Interviewer: A lone tyrosine sits on a loop in a glutamate-rich patch of aspartate 1-decarboxylase, and that patch is the site for our nanobody.

The target sequence is: MKRIILRGKIHRARVTEHNIHYEGSITIDEGLMEAAGIVPFEQVQVYNVTNGHRFETYAIRGERGSGVIGINGAAAHLAKEGDIVIIACYGVFSEEELKEHRPRLVYVDEENRVVKVAEGDL

The starting nanobody is: ELQLVESGGGLVQAGGSLTVSCAASGFTLRYHRMHWSRQAPGKERELVATITVGGSTEYADTVKGRFTISRDNAKNTLYLQMNSLKPEDTAMYYCARRNGYIPRTYYWGQGTQVTVSG

A model of the two together, with the target as the first chain:
Amino acid sequence: MKRIILRGKIHRARVTEHNIHYEGSITIDEGLMEAAGIVPFEQVQVYNVTNGHRFETYAIRGERGSGVIGINGAAAHLAKEGDIVIIACYGVFSEEELKEHRPRLVYVDEENRVVKVAEGDL
Amino acid sequence: ELQLVESGGGLVQAGGSLTVSCAASGFTLRYHRMHWSRQAPGKERELVATITVGGSTEYADTVKGRFTISRDNAKNTLYLQMNSLKPEDTAMYYCARRNGYIPRTYYWGQGTQVTVSG
């Protein structure tokens, strides 16, 4: 049996840009992506804590150290500059793979800089 | 459209004071780390001051104790208060914000000229 399990999340990051005219995506500071284990073009779930909306999109690399969280394209109707979001990625795991899996939990400050990276216990 | 518009430059005597400002539009200034830079004739642009989202400030050694960066979030405006001005402070002053989409790129204003005589 295979299960969909959280691989990583960026917890309560602030949306810094939104651009309805760009192709649909989420631009994420490369350092945050690395900390959460998100690779370019990977599907992510975005949970908007500020307004309650949720959407899927793919991640693209933003400038490392910029703190960028940019909501692009049609998703820009679901999030605005200043909103607080959770960005989560999931994987499909076998029971055997889960024995070694530890989700990465990335916590950030008000400039979207990493404050803590924790691992979840299954 | 993102814009940064500097103003308040001018001619000032050495030892004098001047405040320059930068009106931001197209983004909310309080959510971004903001900078002042300057470029003297024939020289490279140099970082002068930085204010973080949390309000902490950093300064180039050449201006520490003389310059103060601040902002008014209600007016979406960044300021640089310059005291004890010296002839070597003569430069075009620019406000800047990092472009998170394009590596090592900033959004810049057109600048405001500060000229210190004497």

Numbering runs sequentially along each chain, without an antibody scheme. What are the comparisons based on?

Designer: Both the structures and the effects on binding are computed, not measured. Each round mutates the running best, which is the starting design until a variant outranks it.

Interviewer: What happens with Tyr101→Gly, in the binder's CDR3 loop?

Designer: It ranks far lower. The tyrosine lies against the target's Glu17, Tyr22, Thr27 and Val68 and hydrogen-bonds to Asn72. With glycine, no reliable complex is predicted, probably because that surface is left uncovered and the loop becomes floppier.

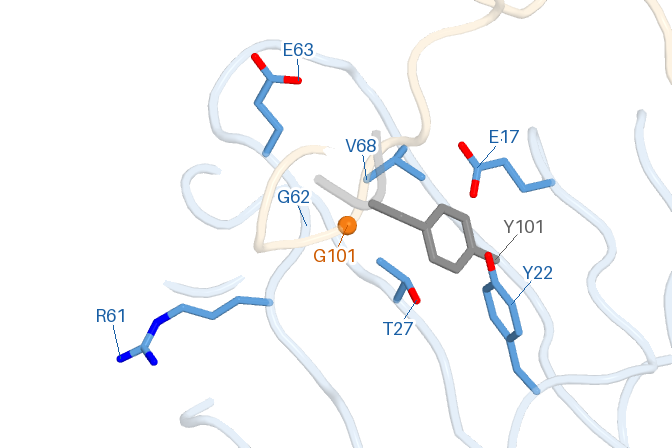
Tyr101→Gly, with the old side chain gray, the new residue orange, and target residues including Glu17, Tyr22 and Thr27 blue. The close-ups each come from a single predicted structure, whose polar contacts are dashed; a bond that most other predictions lack is treated as absent in the text.

Interviewer: And Gly54→Val, in CDR2?

Designer: That is predicted to bind worse. The glycine's backbone hydrogen-bonds to target Glu110, whereas the valine variant cannot be placed with confidence. A side chain that branches so near the backbone may strain this loop.

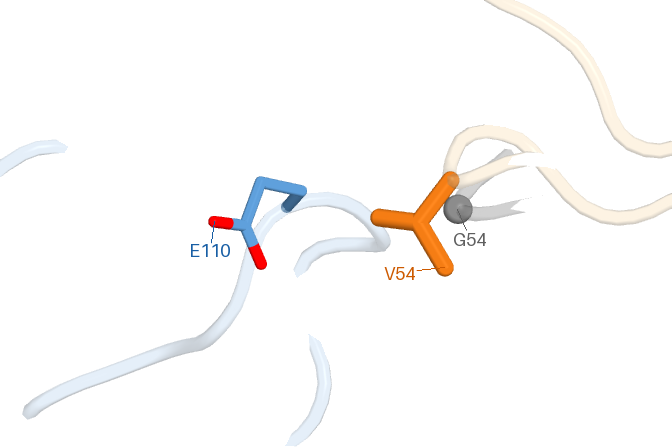
Gly54→Val beside target Glu110.

Interviewer: How about Gly54→Ser?

Designer: It ranks about the same, so glycine stays. Serine only grazes the target's Glu110 and Glu111, and the backbone hydrogen bond is gone, which suggests that this bond contributes little.

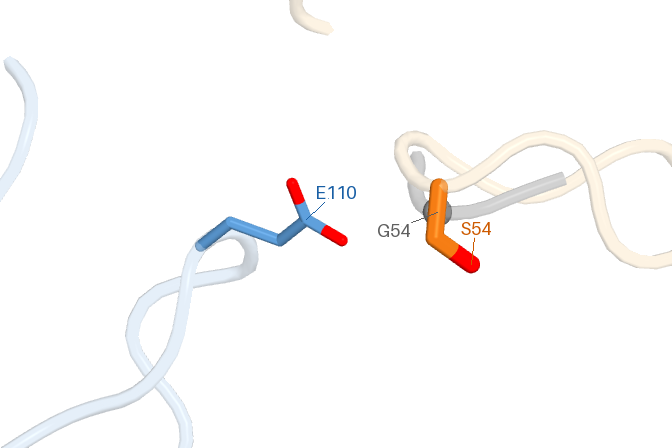
Gly54→Ser next to target Glu110.

Interviewer: What does His32→Leu do in CDR1?

Designer: It makes the nanobody far less likely to bind, by the model. Histidine rests on target Thr16 and hydrogen-bonds to its backbone and to Glu81. Leucine's side chain can form neither bond, which may be why no convincing complex emerges.

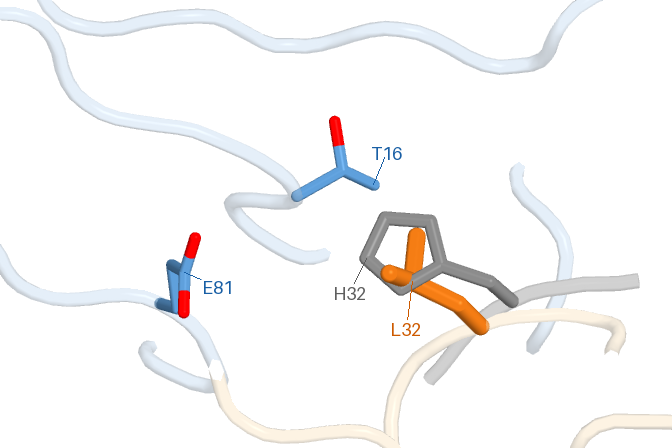
His32→Leu with target Thr16 and Glu81.

Interviewer: And Arg98→Asn, in CDR3?

Designer: This is expected to be a much weaker binder. Arginine forms a salt bridge with target Glu63 and leans on Ser66. Asparagine is shorter and neutral, so it cannot supply the charge pair, and the variant's placement is uncertain.

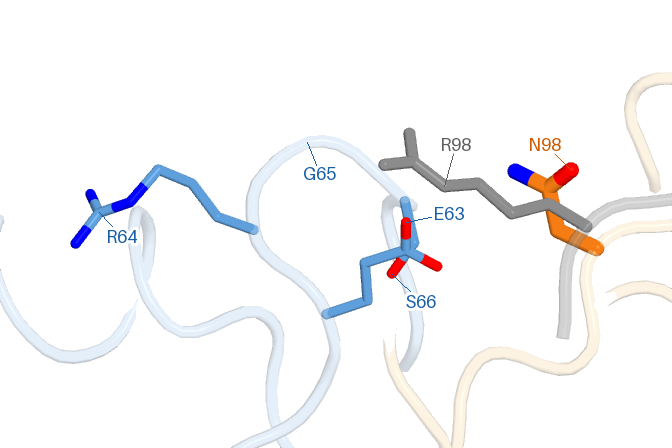
Arg98→Asn near target Glu63 and Ser66.

Interviewer: What about Tyr31→Arg, in CDR1?

Designer: It ranks far lower. Tyrosine sits against the target's Arg14, Glu81 and Gly82, while the arginine variant has no dependable fit. Losing the ring and bringing a positive charge near Arg14 could both contribute.

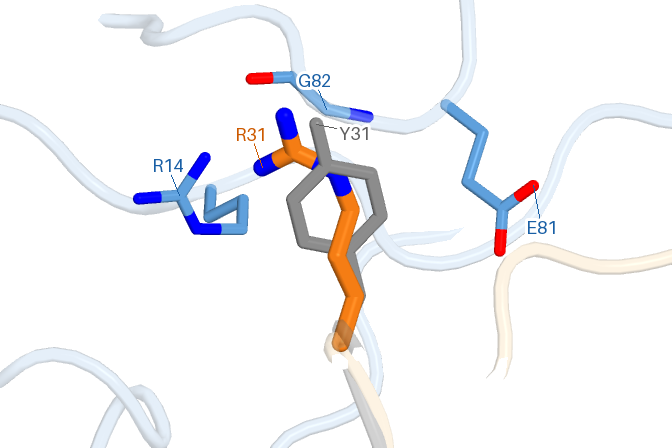
Tyr31→Arg, overlaid on the earlier pose, with target Arg14, Glu81 and Gly82.

Interviewer: And Thr28→Asn, in the same loop?

Designer: Predicted binding is essentially unchanged, and threonine stays. Both residues hydrogen-bond to target Glu81 through backbone and side chain, so one small polar group seems able to replace the other.

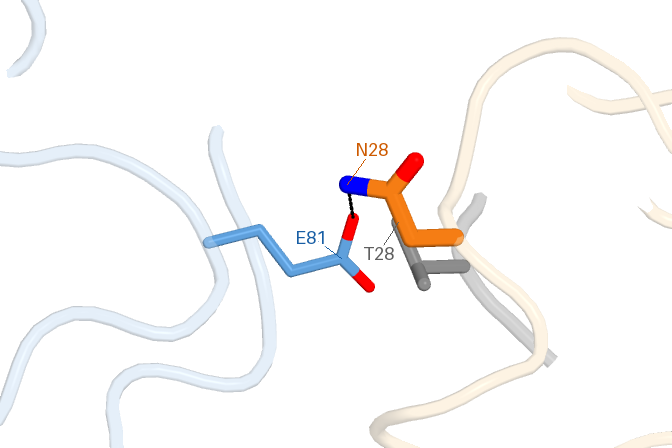
Thr28→Asn beside target Glu81.

Interviewer: How does Tyr101→Gln fare?

Designer: It ranks far higher and becomes the running best. Glutamine keeps the hydrogen bond to target Asn72 and still lies against Glu17, Tyr22 and Thr27, though no longer Val68. Elsewhere, binder Tyr107 gains a hydrogen bond to target Glu17, while binder His32 loses its bond to the target's Thr16 backbone. A slimmer, flexible side chain may let CDR3 settle differently while preserving the polar contact.

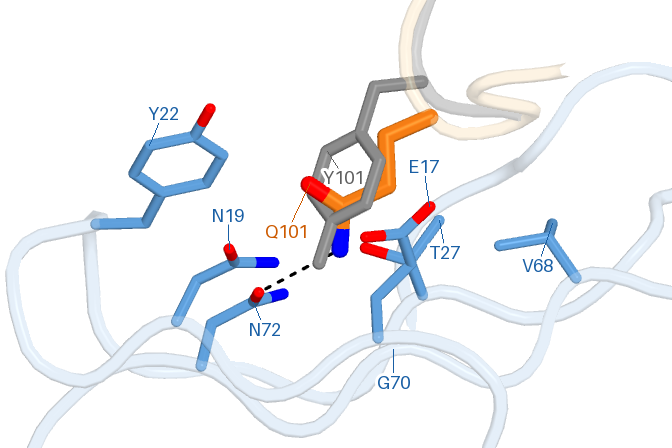
Tyr101→Gln among target Glu17, Tyr22, Thr27 and Asn72.

Interviewer: With Gln101 carried forward, what does Arg33→Pro do in CDR1?

Designer: The variant is predicted to bind much worse. Arginine makes a salt bridge with target Glu111, despite the like charge of Arg113 nearby. Proline hardly reaches Glu111, and binder Tyr107 loses its bond to target Glu17. In this arrangement, the bridge seems to outweigh the repulsion.

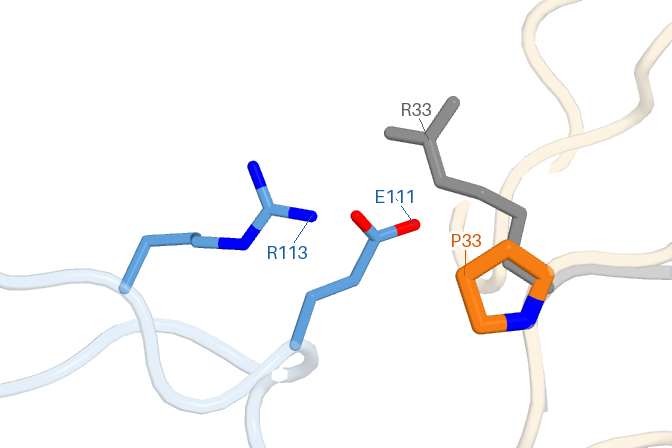
Arg33→Pro with target Glu111 and Arg113.

Interviewer: And Gly54→Lys?

Designer: It ranks about level and is not kept. Lysine rests against target Glu110 in place of glycine's backbone hydrogen bond. No salt bridge appears, a reminder that neighbouring opposite charges do not always pair.

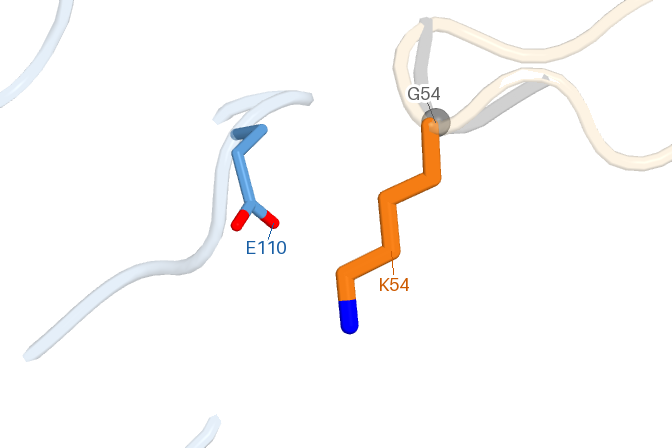
Gly54→Lys beside target Glu110.

Interviewer: What about Arg98→Ser?

Designer: It is expected to be a weaker binder. Serine has no lasting contact to replace arginine's with target Glu63 and Ser66, and the nanobody shifts. Its Arg30 and Arg97 gain salt bridges to target Glu110 and Glu81 respectively, and its Ile102 meets target Gly62. But its Thr28 lets go of target Glu81 and its Tyr31 leaves target Gly82, so the gains apparently fall short of the losses.

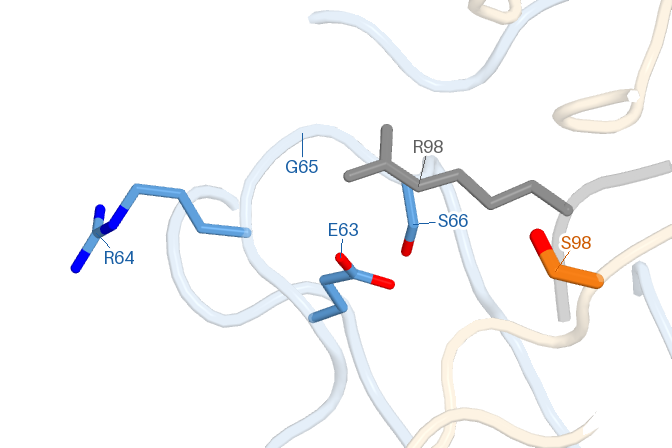
Arg98→Ser near target Glu63 and Ser66.

Interviewer: This round spans all three loops: Phe27→Trp/Tyr31→Arg/Val53→Thr/Arg98→Thr. What is the outcome?

Designer: It is far less likely to bind, by the model, and has no trustworthy placement. In the running best, Phe27 skims target Glu81, Tyr31 covers target Arg14 and Gly82, Val53 lies against target Glu110 and Glu111, and Arg98 pairs with target Glu63. Tyr31→Arg is a suspect from its earlier showing, but this round cannot apportion the blame.

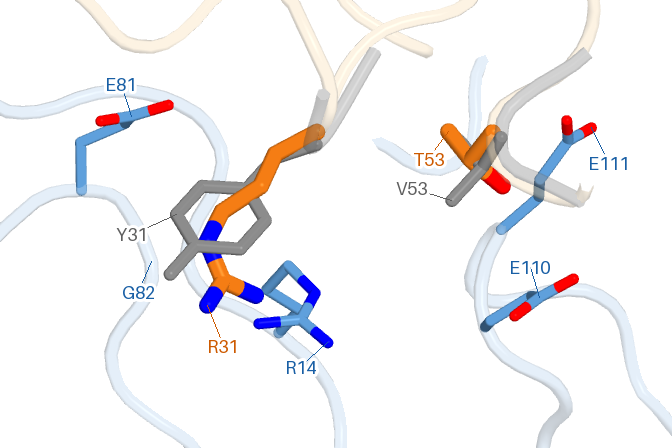
Tyr31→Arg/Val53→Thr, overlaid on the earlier pose, with target Arg14, Glu81, Glu110 and Glu111.

Interviewer: And Arg98→Tyr alone?

Designer: It ranks far lower, with no well-defined complex. A neutral aromatic ring cannot reproduce the salt bridge to target Glu63. Asparagine, serine and tyrosine all fall short as single mutations, which points to charge mattering here more than bulk.

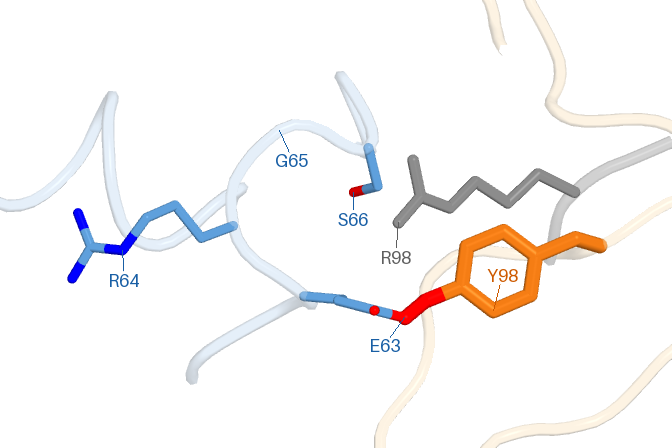
Arg98→Tyr near target Glu63 and Ser66.

Interviewer: What comes of Arg30→His/Arg33→Pro/Arg98→Ser/Gln101→Tyr, across CDR1 and CDR3?

Designer: It is predicted to bind far better, and all four mutations enter the running best. The nanobody shifts on the target. His30 hydrogen-bonds to target Glu111, where Arg30 has no stable partner. Pro33 gives up the bridge to Glu111 and rests on target Ser66, while Ser98 gives up the bridge to target Glu63 and just brushes Glu17. Tyr101 keeps glutamine's contacts and also spreads over the target's Val68, Gly70 and Asn72.

Binder Tyr31 leaves target Gly82 for Glu110 and Glu111, hydrogen-bonding to Glu110, and binder Thr28 loses its bonds to target Glu81. Arg33→Pro and Arg98→Ser each rank lower alone, and Gln101→Tyr reverses an earlier gain, so the benefit appears to belong to the combination and its new orientation.

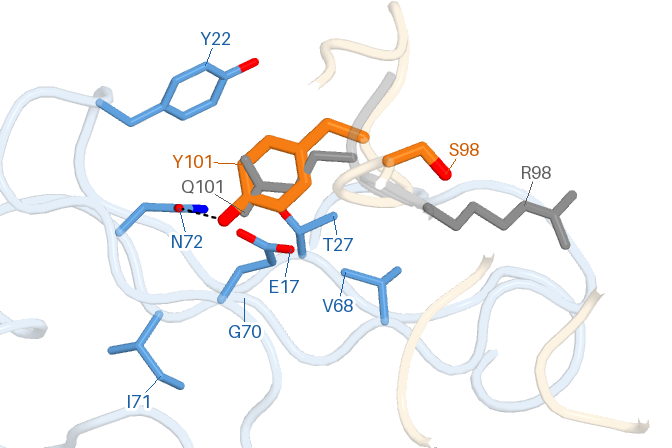
Gln101→Tyr/Arg98→Ser with target Glu17, Tyr22, Val68 and Asn72.

Interviewer: From there, what about Tyr31→Val/Gly54→Tyr/Arg97→Lys/Arg104→Leu?

Designer: It ranks far lower. Val31 loses tyrosine's hold on target Arg14, Glu110 and Glu111. In CDR3, Arg97 bridges the target's Glu17 and Glu81 and bonds to its Thr16 backbone, but lysine keeps none of this. Leu104 still touches target Glu63, without the salt bridge, and the binder's His32 and Tyr107 lose their contacts too. Tyr54 does add packing and hydrogen bonds to the target backbone at Glu111 and Asn112, but the new contacts apparently cannot replace that polar network.

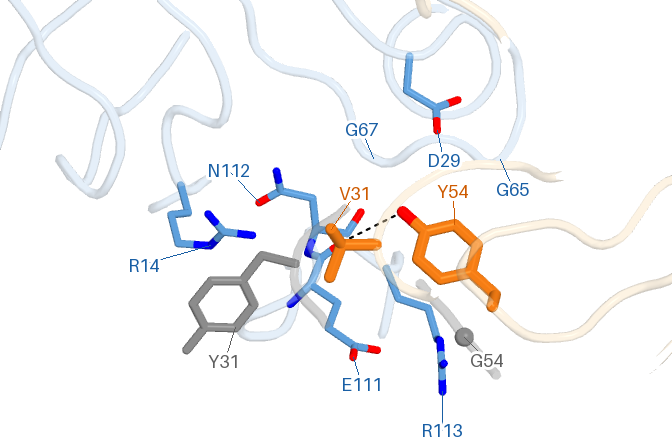
Gly54→Tyr/Tyr31→Val with target Arg14, Gly65, Glu111 and Asn112.

Interviewer: And Tyr31→Asn/His32→Ser/Gly54→Asp/Arg97→Ser?

Designer: That is expected to be a much weaker binder, with no credible docking. Shorter side chains replace Tyr31, which covers target Arg14, and His32 and Arg97, which both hold target Thr16 and Glu81. Asp54 also brings negative charge toward an acidic surface. Any of these could contribute.

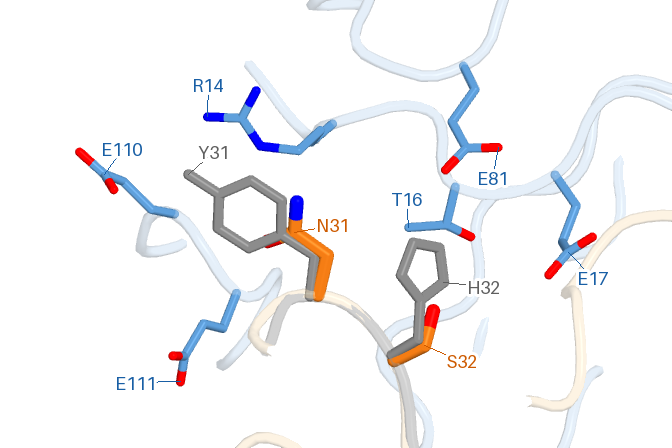
Tyr31→Asn/His32→Ser, overlaid on the earlier pose, with target Arg14, Thr16, Glu81 and Glu110.

Interviewer: What does Tyr31→Trp do?

Designer: The ranking stays about the same, so tyrosine remains. Tryptophan keeps the contact with target Arg14 and exchanges Glu110 and Glu111 for Gly82. An aromatic face against that arginine may be the feature that counts.

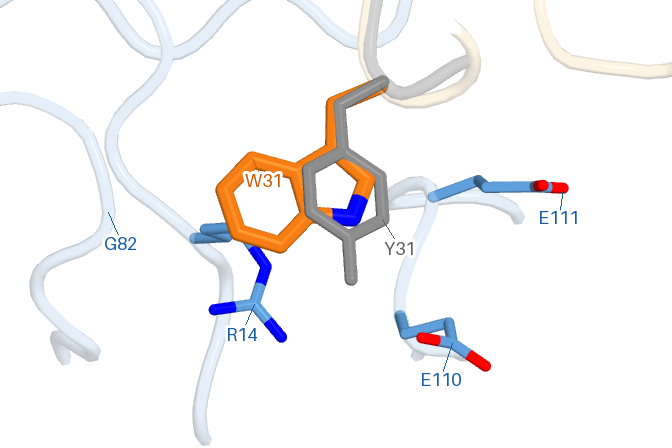
Tyr31→Trp among target Arg14, Gly82, Glu110 and Glu111.

Interviewer: And Tyr107→Lys, in CDR3?

Designer: By the model, it is far less likely to bind. Tyrosine hydrogen-bonds to target Glu17. Lysine could in principle pair with that glutamate, yet no reliable complex is predicted. The rigid ring may position the bond or support the loop, though the contacts alone do not explain so large a drop.

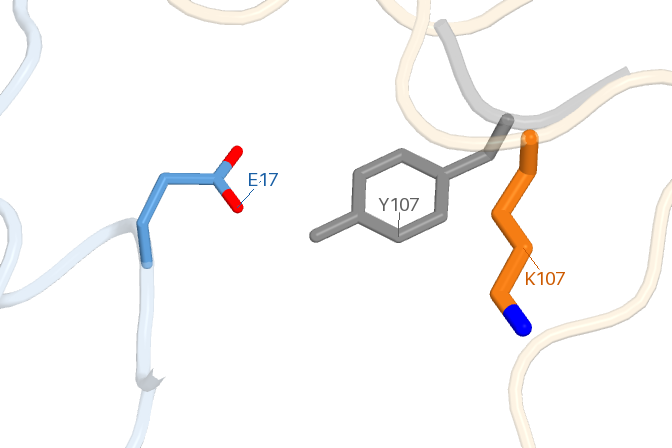
Tyr107→Lys, overlaid on the earlier pose, beside target Glu17.

Interviewer: How about Gly54→Pro/Asn99→Asp/Tyr101→Asp/Tyr107→Ser?

Designer: It is predicted to bind much worse, and its position is unresolved. The binder's Asn99, Tyr101 and Tyr107 all contact target Glu17. Two new aspartates there would probably be repelled, and both rings are lost, while proline constrains CDR2. These effects cannot be separated.

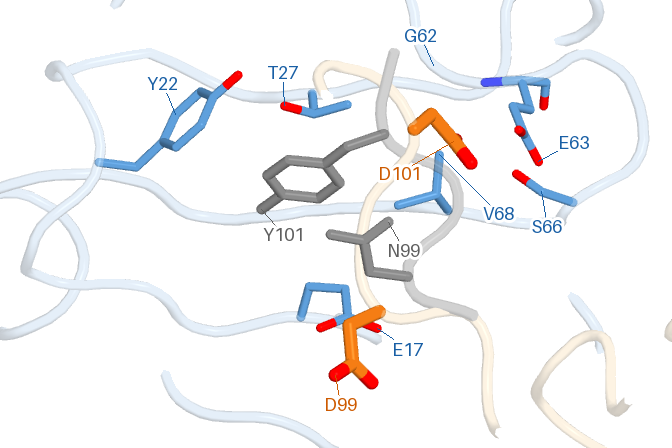
Tyr101→Asp/Asn99→Asp, overlaid on the earlier pose, with target Glu17, Tyr22 and Glu63.

Interviewer: Which design is best overall?

Designer: The one that differs from the start by Arg30→His/Arg33→Pro/Arg98→Ser, with position 101 back to tyrosine. It ranks far higher than the start, and its interface is predicted with confidence.

Its sequence is: ELQLVESGGGLVQAGGSLTVSCAASGFTLHYHPMHWSRQAPGKERELVATITVGGSTEYADTVKGRFTISRDNAKNTLYLQMNSLKPEDTAMYYCARSNGYIPRTYYWGQGTQVTVSG

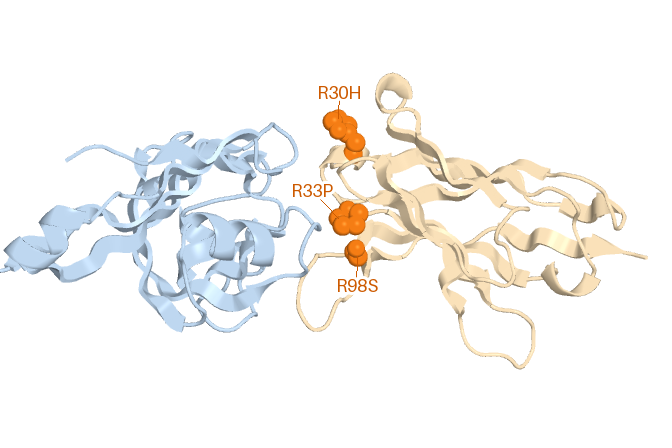
The whole final complex, with the target pale blue, the binder pale orange and side chains that differ from the start as orange spheres.

Interviewer: So what does this target want from a binder?

Designer: The predictions favor well-placed hydrogen-bond donors and positive charges facing its glutamates. In the best design, binder Arg97 bridges target Glu17 and Glu81, binder Arg104 pairs with target Glu63, and the binder's His32 and Tyr107 bond to target Glu81 and Glu17 respectively. They also favor an aromatic residue at binder position 31, against target Arg14, and a tyrosine or glutamine at 101 that covers target Tyr22 while bonding to Asn72.

Binder positions 33 and 98 depend on context: arginine is preferred when either changes alone, but proline and serine suit the shifted arrangement with His30 and Tyr101. Position 54 accepts serine or lysine in the earlier designs, though not valine. The predictions argue against stripping the side chain from 101, putting leucine at 32, or replacing the rings at 31 and 107 with positive charges simply because the site is acidic.